# Shaping a nanobody against the corrinoid protein DSY3155

The starting design is a 117-residue nanobody modelled against the helices and connecting loops of its target, the B12-binding N-terminal domain of corrinoid protein DSY3155 from *Desulfitobacterium hafniense*.

Target sequence: MIMSLLDELKQAIIDGDEDIVAELSQKAVDEDLDLVDTVQSGLVKGIEVVGTAWKEGEMFLPDVMMSAEAMKVGLAILEPEIAKKGMSEG

Starting nanobody: QLQLVESGGGLVQAGGSLRLSCTASGSGISMGWFRQGPGKEREFVAVIKIGTGRTYYVDSVKGRFTISRDNAKNTLYLQMNSLKSEDTAVYYCAAGTLRDDIIRSYWGKGTRVTVSS

The predicted pose of the binder on its target:
Amino acid sequence: MIMSLLDELKQAIIDGDEDIVAELSQKAVDEDLDLVDTVQSGLVKGIEVVGTAWKEGEMFLPDVMMSAEAMKVGLAILEPEIAKKGMSEG
Amino acid sequence: QLQLVESGGGLVQAGGSLRLSCTASGSGISMGWFRQGPGKEREFVAVIKIGTGRTYYVDSVKGRFTISRDNAKNTLYLQMNSLKSEDTAVYYCAAGTLRDDIIRSYWGKGTRVTVSS
């Protein structure tokens, strides 16, 4: 099975892998993908999996914290690029 | 179903060391140790993320405890050095698995550690 970039990004968030999240987020920028969709289908979806498990008592708080840290890394790359497109005319 | 079996608990003098083991019937996305002391709620001790090897510890054990894993044997370890009486607890091995975006946790039955002064 071949995973898409967004599926890989979602998985990296679940794994709490900051380095891979940074790499894939930058690749999404470099490949001119839909960055709002990248945030929603990659980062947000990944954190939703972790958050649901935590609410259900199936995940450990330190794992949730690692995933949250990884998401911050991805947002730091993607949000400025999204803001540039949203500010093109003011 | 993932099965977890702890071993290595016992009676040890304050300042001593003890190594806990946890053998798992399979692999997860994370594995860790929790403990429950007398009259206390269960608390987090340490976790290792299987894919990255990244570890995290509760502050009270940093520098004294080391979590590690033997990938070939699906065995989790907790090396406990410089033990204190407040480390007295039942220690539980735990693991999280991921399948189809659903995370499940599994727990061992625990191994008792008693630290005498």

Residues are numbered sequentially along each chain, without an antibody numbering scheme. All structures and effects of sequence changes described here come from computer prediction, not measurement.

The binder's Phe34, Ala94 and Trp107 gather around target Phe60, while its Phe44, Val47 and Tyr56 cover target Pro62. Binder Lys49 and Arg54 form salt bridges with target Asp63 and Glu18, respectively. The binder's long third loop, CDR3, reaches target Lys10, Ile14, Val49, Ala53, Glu58 and Met59.

Each mutant carries one swap and is compared with the parent, the best design up to that point.

## The acidic patch around target Glu18

What happens with lysine in place of binder Arg54, which pairs with target Glu18? The swap is predicted to be harmless, with no clear gain, so the parent stays. Lysine bridges to target Asp17 and Asp19 instead, suggesting that this acidic stretch offers a flexible, positive side chain a choice of partners.

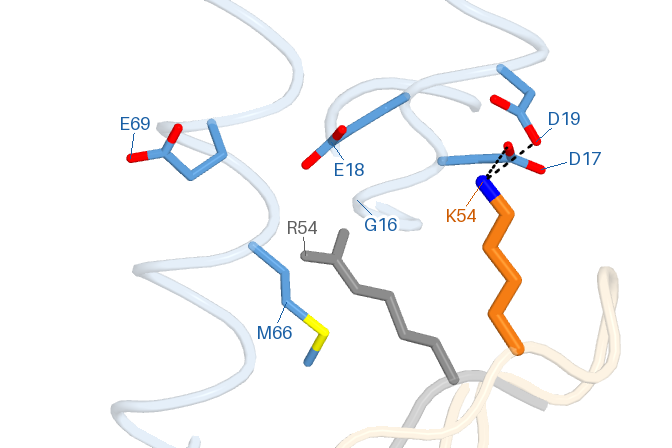
Lysine (orange) in place of binder Arg54 (gray), with target residues including Asp17, Glu18 and Asp19 in blue. In every panel, a dashed line is a polar contact in that particular model; the discussion ignores those that don't recur across predictions.

How does tyrosine fare in place of the same Arg54, the partner of target Glu18? It is predicted to impair binding and is dropped. The mutant has no reliable placement on the target, so its contacts cannot explain the result, though a rigid, neutral ring may suit the acidic surroundings poorly.

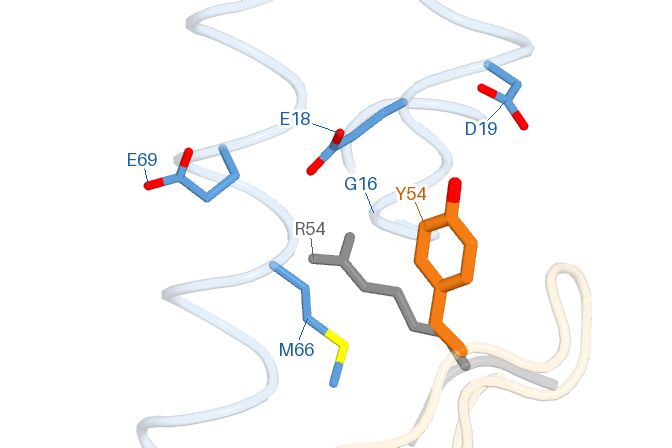
Tyrosine in place of binder Arg54, with target Glu18, Asp19 and Met66.

What about serine in place of binder Thr52, which rests against target Asp17? This is predicted to be tolerated, and the parent is unchanged. Serine still touches Asp17, so threonine's extra methyl group seems to add little.

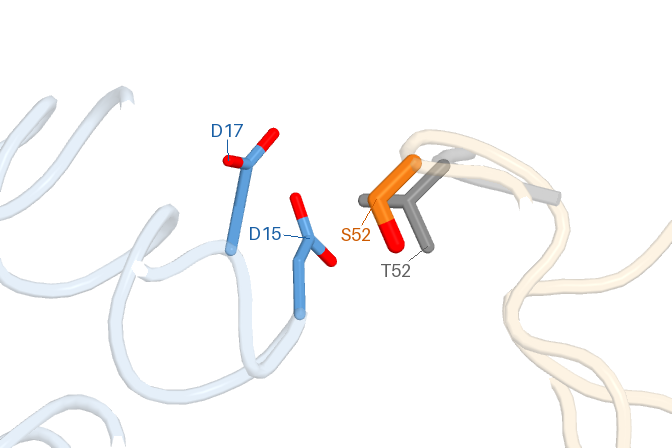
Serine in place of binder Thr52, with target Asp15 and Asp17.

## The nonpolar patch beneath CDR3

Binder Ile103 lies against target Val49, Ala53 and Met59. What does phenylalanine do in its place? The mutant comes out behind in the prediction, and isoleucine stays. No dependable pose emerges. Both side chains are hydrophobic, so the trouble may be shape, with a broad, flat ring fitting poorly where a smaller, branched chain sits.

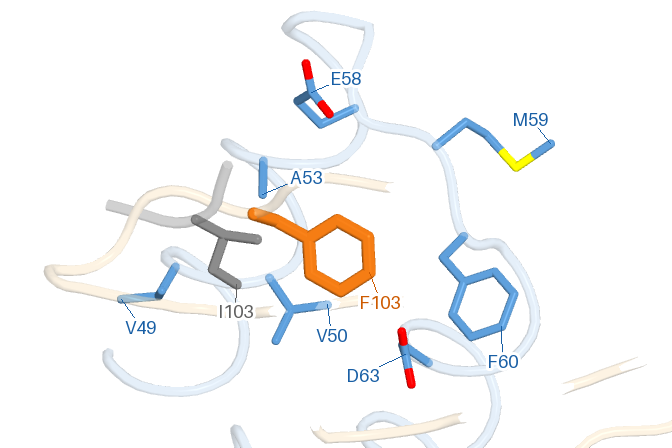
Phenylalanine in place of binder Ile103, with target Val49, Ala53 and Met59.

## The surface from target Asp15 across to Asp63

Binder Gly51 makes no consistent contact with the target. What follows from alanine in its place? The swap is predicted to improve binding, and this mutant becomes the parent. The new methyl group meets target Asp15. It may fill a small gap, and alanine may also steady the loop, since its backbone has less freedom than glycine's.

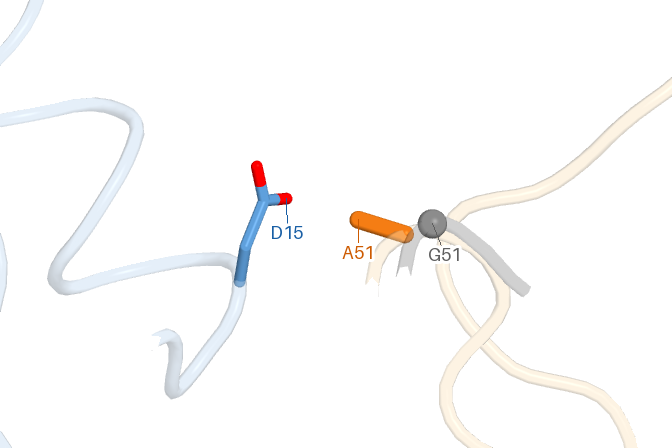
Alanine in place of binder Gly51, with target Asp15.

With Ala51 present, what is the effect of tyrosine in place of binder Arg54, still paired with target Glu18? It is predicted to be harmful, so arginine remains. The ring leans on target Met66 and the salt bridge is gone. That nonpolar contact apparently does not repay the cost of having tyrosine here.

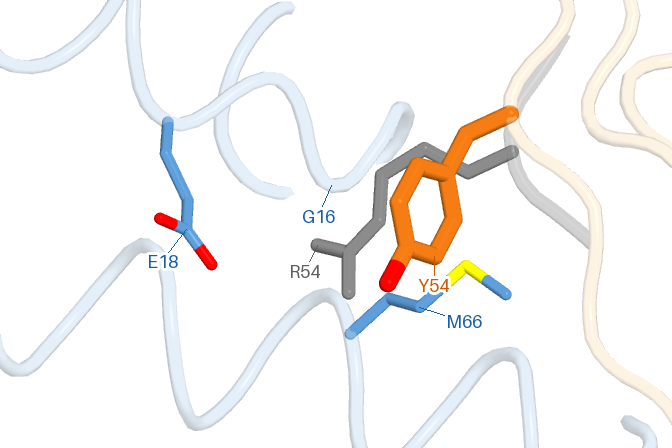
Tyrosine in place of binder Arg54, with target Gly16, Glu18 and Met66.

Binder Lys49 pairs with target Asp63, hydrogen-bonds to the backbone of target Ile14, and touches target Asp15 and Met66. How does methionine do in its place? It is predicted to be severely damaging and is discarded. The binder's position becomes uncertain. Methionine is roughly as long as lysine, but its side chain has no charge and donates no hydrogen bonds, which suggests that the polar tip is what matters.

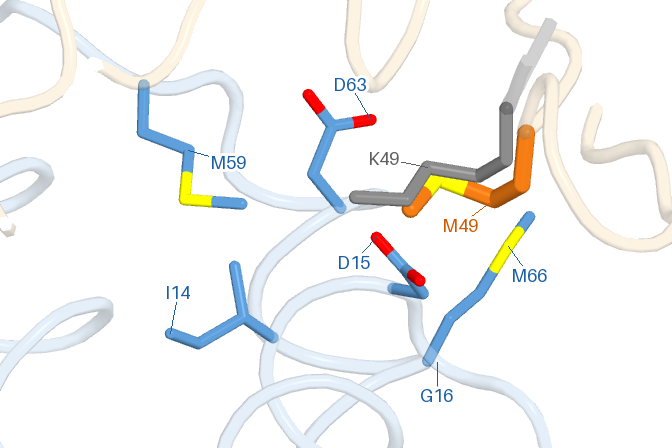
Methionine in place of binder Lys49, with target Ile14, Asp15, Asp63 and Met66.

What comes of arginine in place of binder Val47, which sits against target Pro62? The swap is predicted to diminish binding, and valine is retained. The complex is too uncertain to read contacts from. Plausibly, a long, charged side chain is hard to accommodate against a nonpolar proline ring, even on an acidic target.

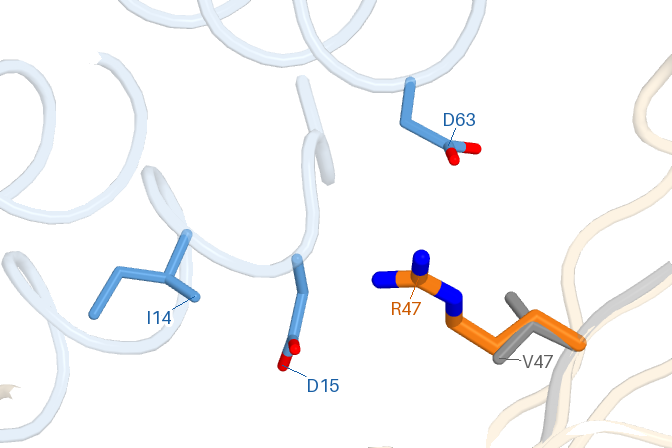
Arginine in place of binder Val47, with the old binder laid onto the new pose and target Ile14, Asp15 and Asp63 drawn.

In the parent carrying Ala51, what does serine do in place of binder Thr52, the neighbour of target Asp17? It comes out about level in the prediction and is not adopted. Serine keeps that contact, although binder Lys49 loses its hydrogen bond to target Ile14 and binder Ala51 parts from target Asp15. A new contact between binder Ser105 and target Phe60 may partly compensate.

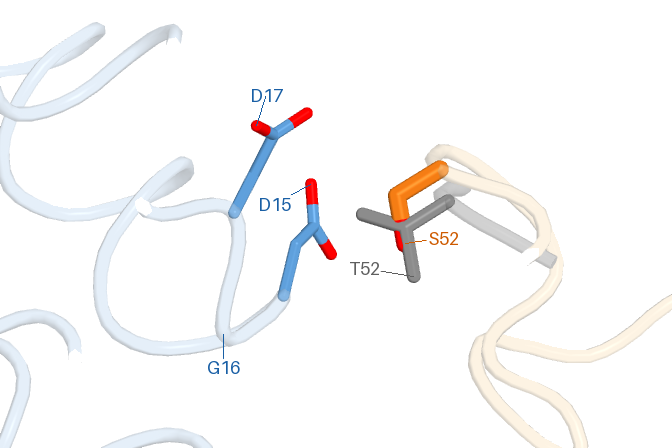
Serine in place of binder Thr52, with target Asp15, Gly16 and Asp17.

And arginine in place of binder Lys49, which links target Asp63 and the Ile14 backbone while touching Asp15 and Met66? This is predicted to boost binding greatly, making the mutant the new parent. Arginine keeps the salt bridge and the Met66 contact, and hydrogen-bonds to target Ser67 and the backbones of target Ile14, Asp15 and Asp63. Its flat guanidinium group donates hydrogen bonds across a wider span than lysine's tip, which probably lets it engage both sides of this site more fully.

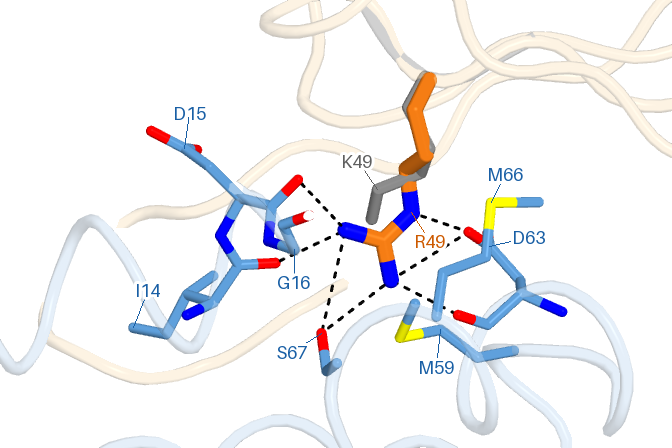
Arginine in place of binder Lys49, with target Ile14, Asp15, Asp63, Met66 and Ser67.

Binder Arg54 now touches target Met66 as well as pairing with Glu18. What happens with serine in its place? The mutant falls behind in the prediction and is set aside. Serine only grazes Met66, the salt bridge disappears, and binder Arg49 loses its hydrogen bond to target Asp15. In this parent, those losses appear to outweigh gains elsewhere, including a salt bridge from binder Arg104 to target Glu56.

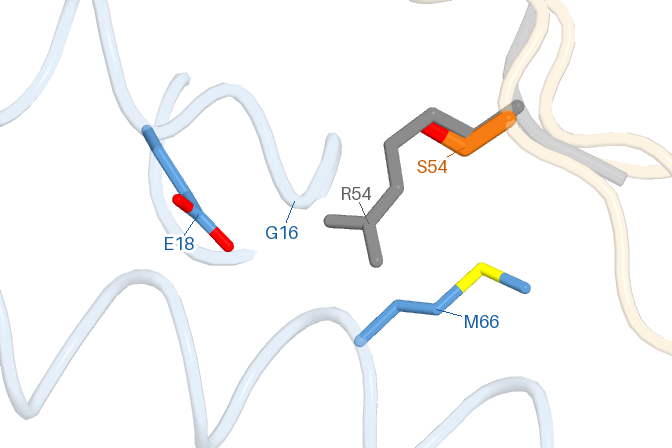
Serine in place of binder Arg54, with target Gly16, Glu18 and Met66.

How does arginine fare in place of binder Ala51, which touches target Asp15? It is predicted to impair binding, so alanine stays. Arginine does form a salt bridge with Asp15, but binder Arg49 loses its hydrogen bond to that residue's backbone and some of its contact with target Asp63. The neighbouring arginines may crowd or repel each other, so that a new charge pair disturbs a more valuable arrangement.

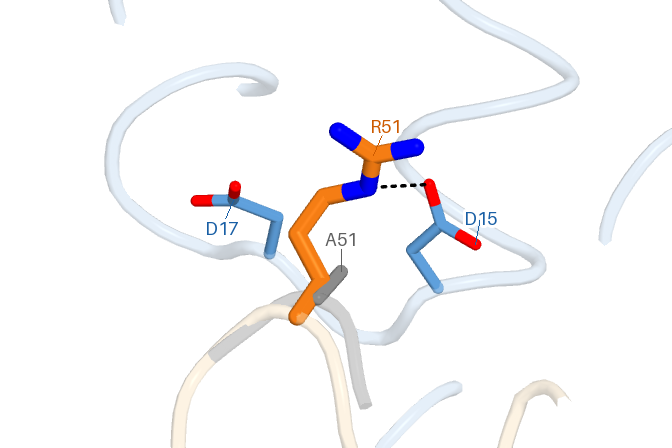
Arginine in place of binder Ala51, with target Asp15 and Asp17.

What about tyrosine in place of binder Arg49, with its network to target Ile14, Asp15, Asp63, Met66 and Ser67? The mutant comes out far behind in the prediction, and arginine is kept. No trustworthy arrangement of the complex is found. Taken with the methionine result, this suggests that the site calls for a positive, hydrogen-bonding tip, which bulk and a hydroxyl cannot replace.

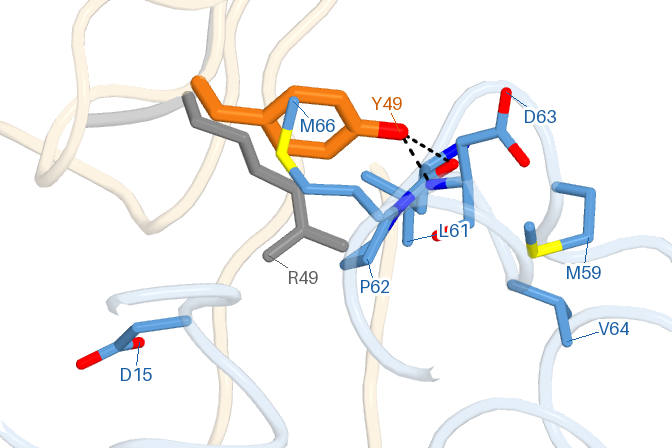
Tyrosine in place of binder Arg49, with target Asp15, Pro62, Asp63 and Met66.

## The loop around target Phe60

Binder Gly96, near the start of CDR3, has no lasting contact with the target. What does leucine do in its place? The swap is predicted to be advantageous and joins Ala51 and Arg49 in the parent. Leucine nestles against target Met59, Phe60 and Asp63, and binder Ala94 and Trp107 regain contact with Phe60. It likely fills a vacant, largely hydrophobic space, at the price of the hydrogen bond from binder Arg49 to the target's Asp63 backbone.

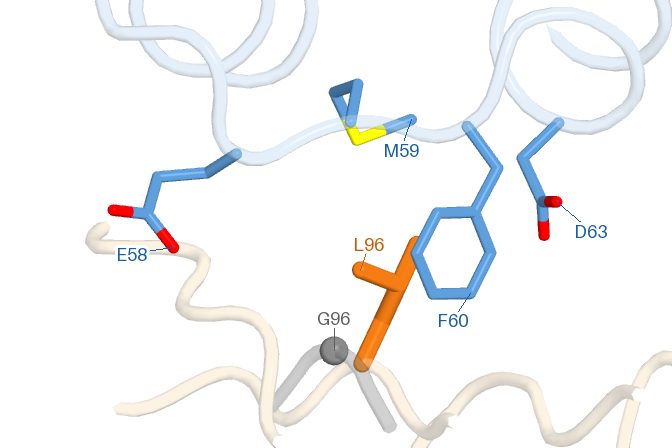
Leucine in place of binder Gly96, with target Met59, Phe60 and Asp63.

## The stretch from target Lys10 to Asp19

What follows from valine in place of binder Ala51, beside target Asp15? It is predicted to be harmless but no clear improvement, so alanine remains. Valine touches the same residue, suggesting that there is room for a small branched side chain but little more for it to gain.

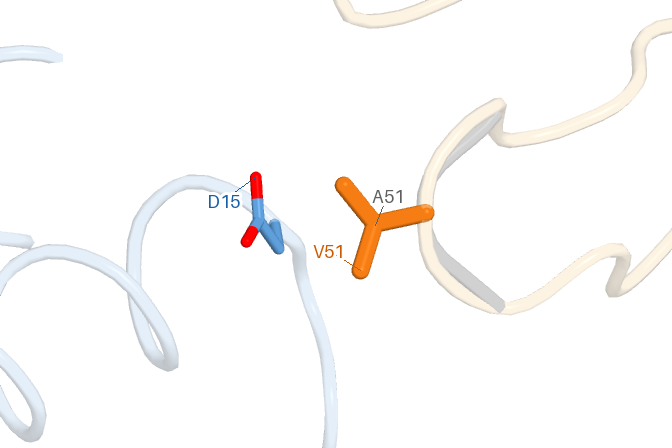
Valine in place of binder Ala51, with target Asp15.

With Leu96 in the parent, how does serine do in place of binder Arg54, the partner of target Glu18? Here it is predicted to be tolerated, though it is not carried forward. Serine makes no regular contact with the target, but this time binder Arg49 keeps its interactions. The added packing from binder Leu96 may make the Glu18 salt bridge dispensable: the same swap can fare differently in different parents.

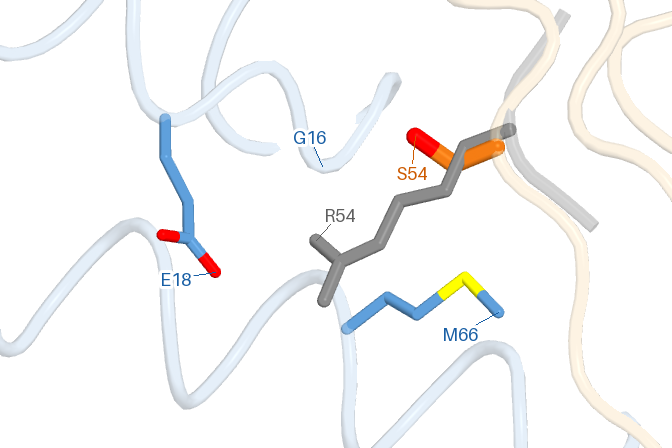
Serine in place of binder Arg54, shown with target Gly16, Glu18 and Met66.

Binder Asp101 forms a salt bridge with target Lys10 and touches target Val49. What is the effect of tyrosine in its place? The mutant probably comes out behind in the prediction, and aspartate stays. The ring lies against target Lys10, Ile14 and Val49, but the charge pair is lost. If the setback is real, the wider contact may be worth less than the salt bridge.

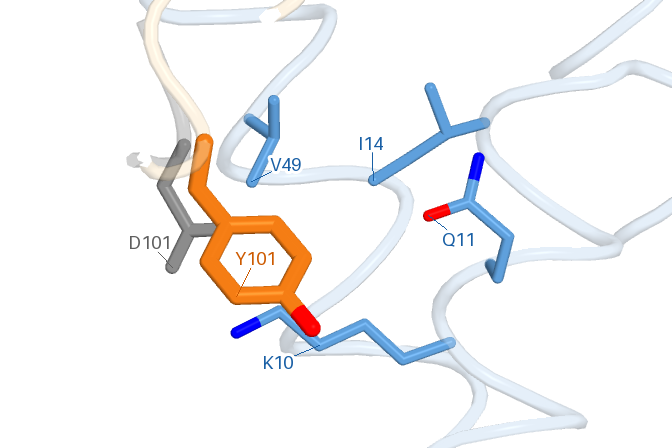
Tyrosine in place of binder Asp101, with target Lys10, Ile14 and Val49.

## The whole interface

The best design carries arginine in place of Lys49, alanine in place of Gly51 and leucine in place of Gly96. It comes out far ahead of the starting nanobody in the prediction, with a confidently modelled interface.

Final nanobody: QLQLVESGGGLVQAGGSLRLSCTASGSGISMGWFRQGPGKEREFVAVIRIATGRTYYVDSVKGRFTISRDNAKNTLYLQMNSLKSEDTAVYYCAALTLRDDIIRSYWGKGTRVTVSS

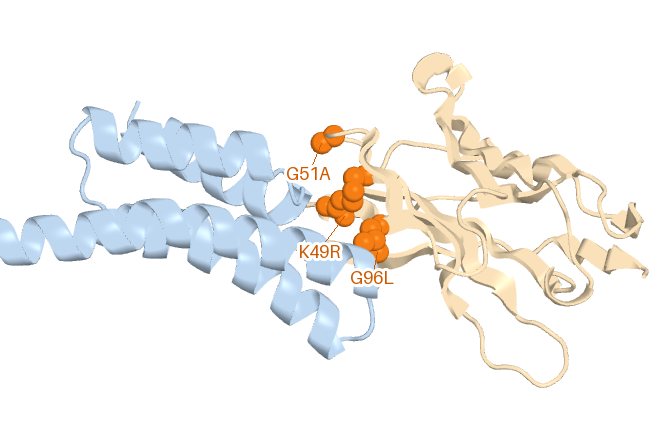
The whole final complex, with the target in pale blue, the binder in pale orange and the side chains that differ from the start as orange spheres.

Above all, the predictions favor a positive hydrogen-bond donor at binder position 49, with arginine well ahead of lysine, to engage target Asp63 and the backbone of target Ile14 and Asp15. They also favor side chains where the starting glycines make no steady contact: a small one, alanine or valine, at binder position 51, and leucine at 96, which joins binder Phe34, Ala94 and Trp107 around target Phe60.

Elsewhere on the binder, they favor keeping the compact hydrophobic Val47 and Ile103, and probably the negative Asp101 opposite target Lys10. Binder position 52 accepts threonine or serine. Position 54 is suited by arginine, or by lysine in the starting design, although its charge seems to matter less once Leu96 is present.

The swaps to avoid, by these predictions, are methionine or tyrosine at binder position 49 most of all, followed by tyrosine at 54, phenylalanine at 103 and arginine at 47 or 51. Acidic as this target is, the predictions reward positive charge only where it appears to fit without disturbing its neighbours.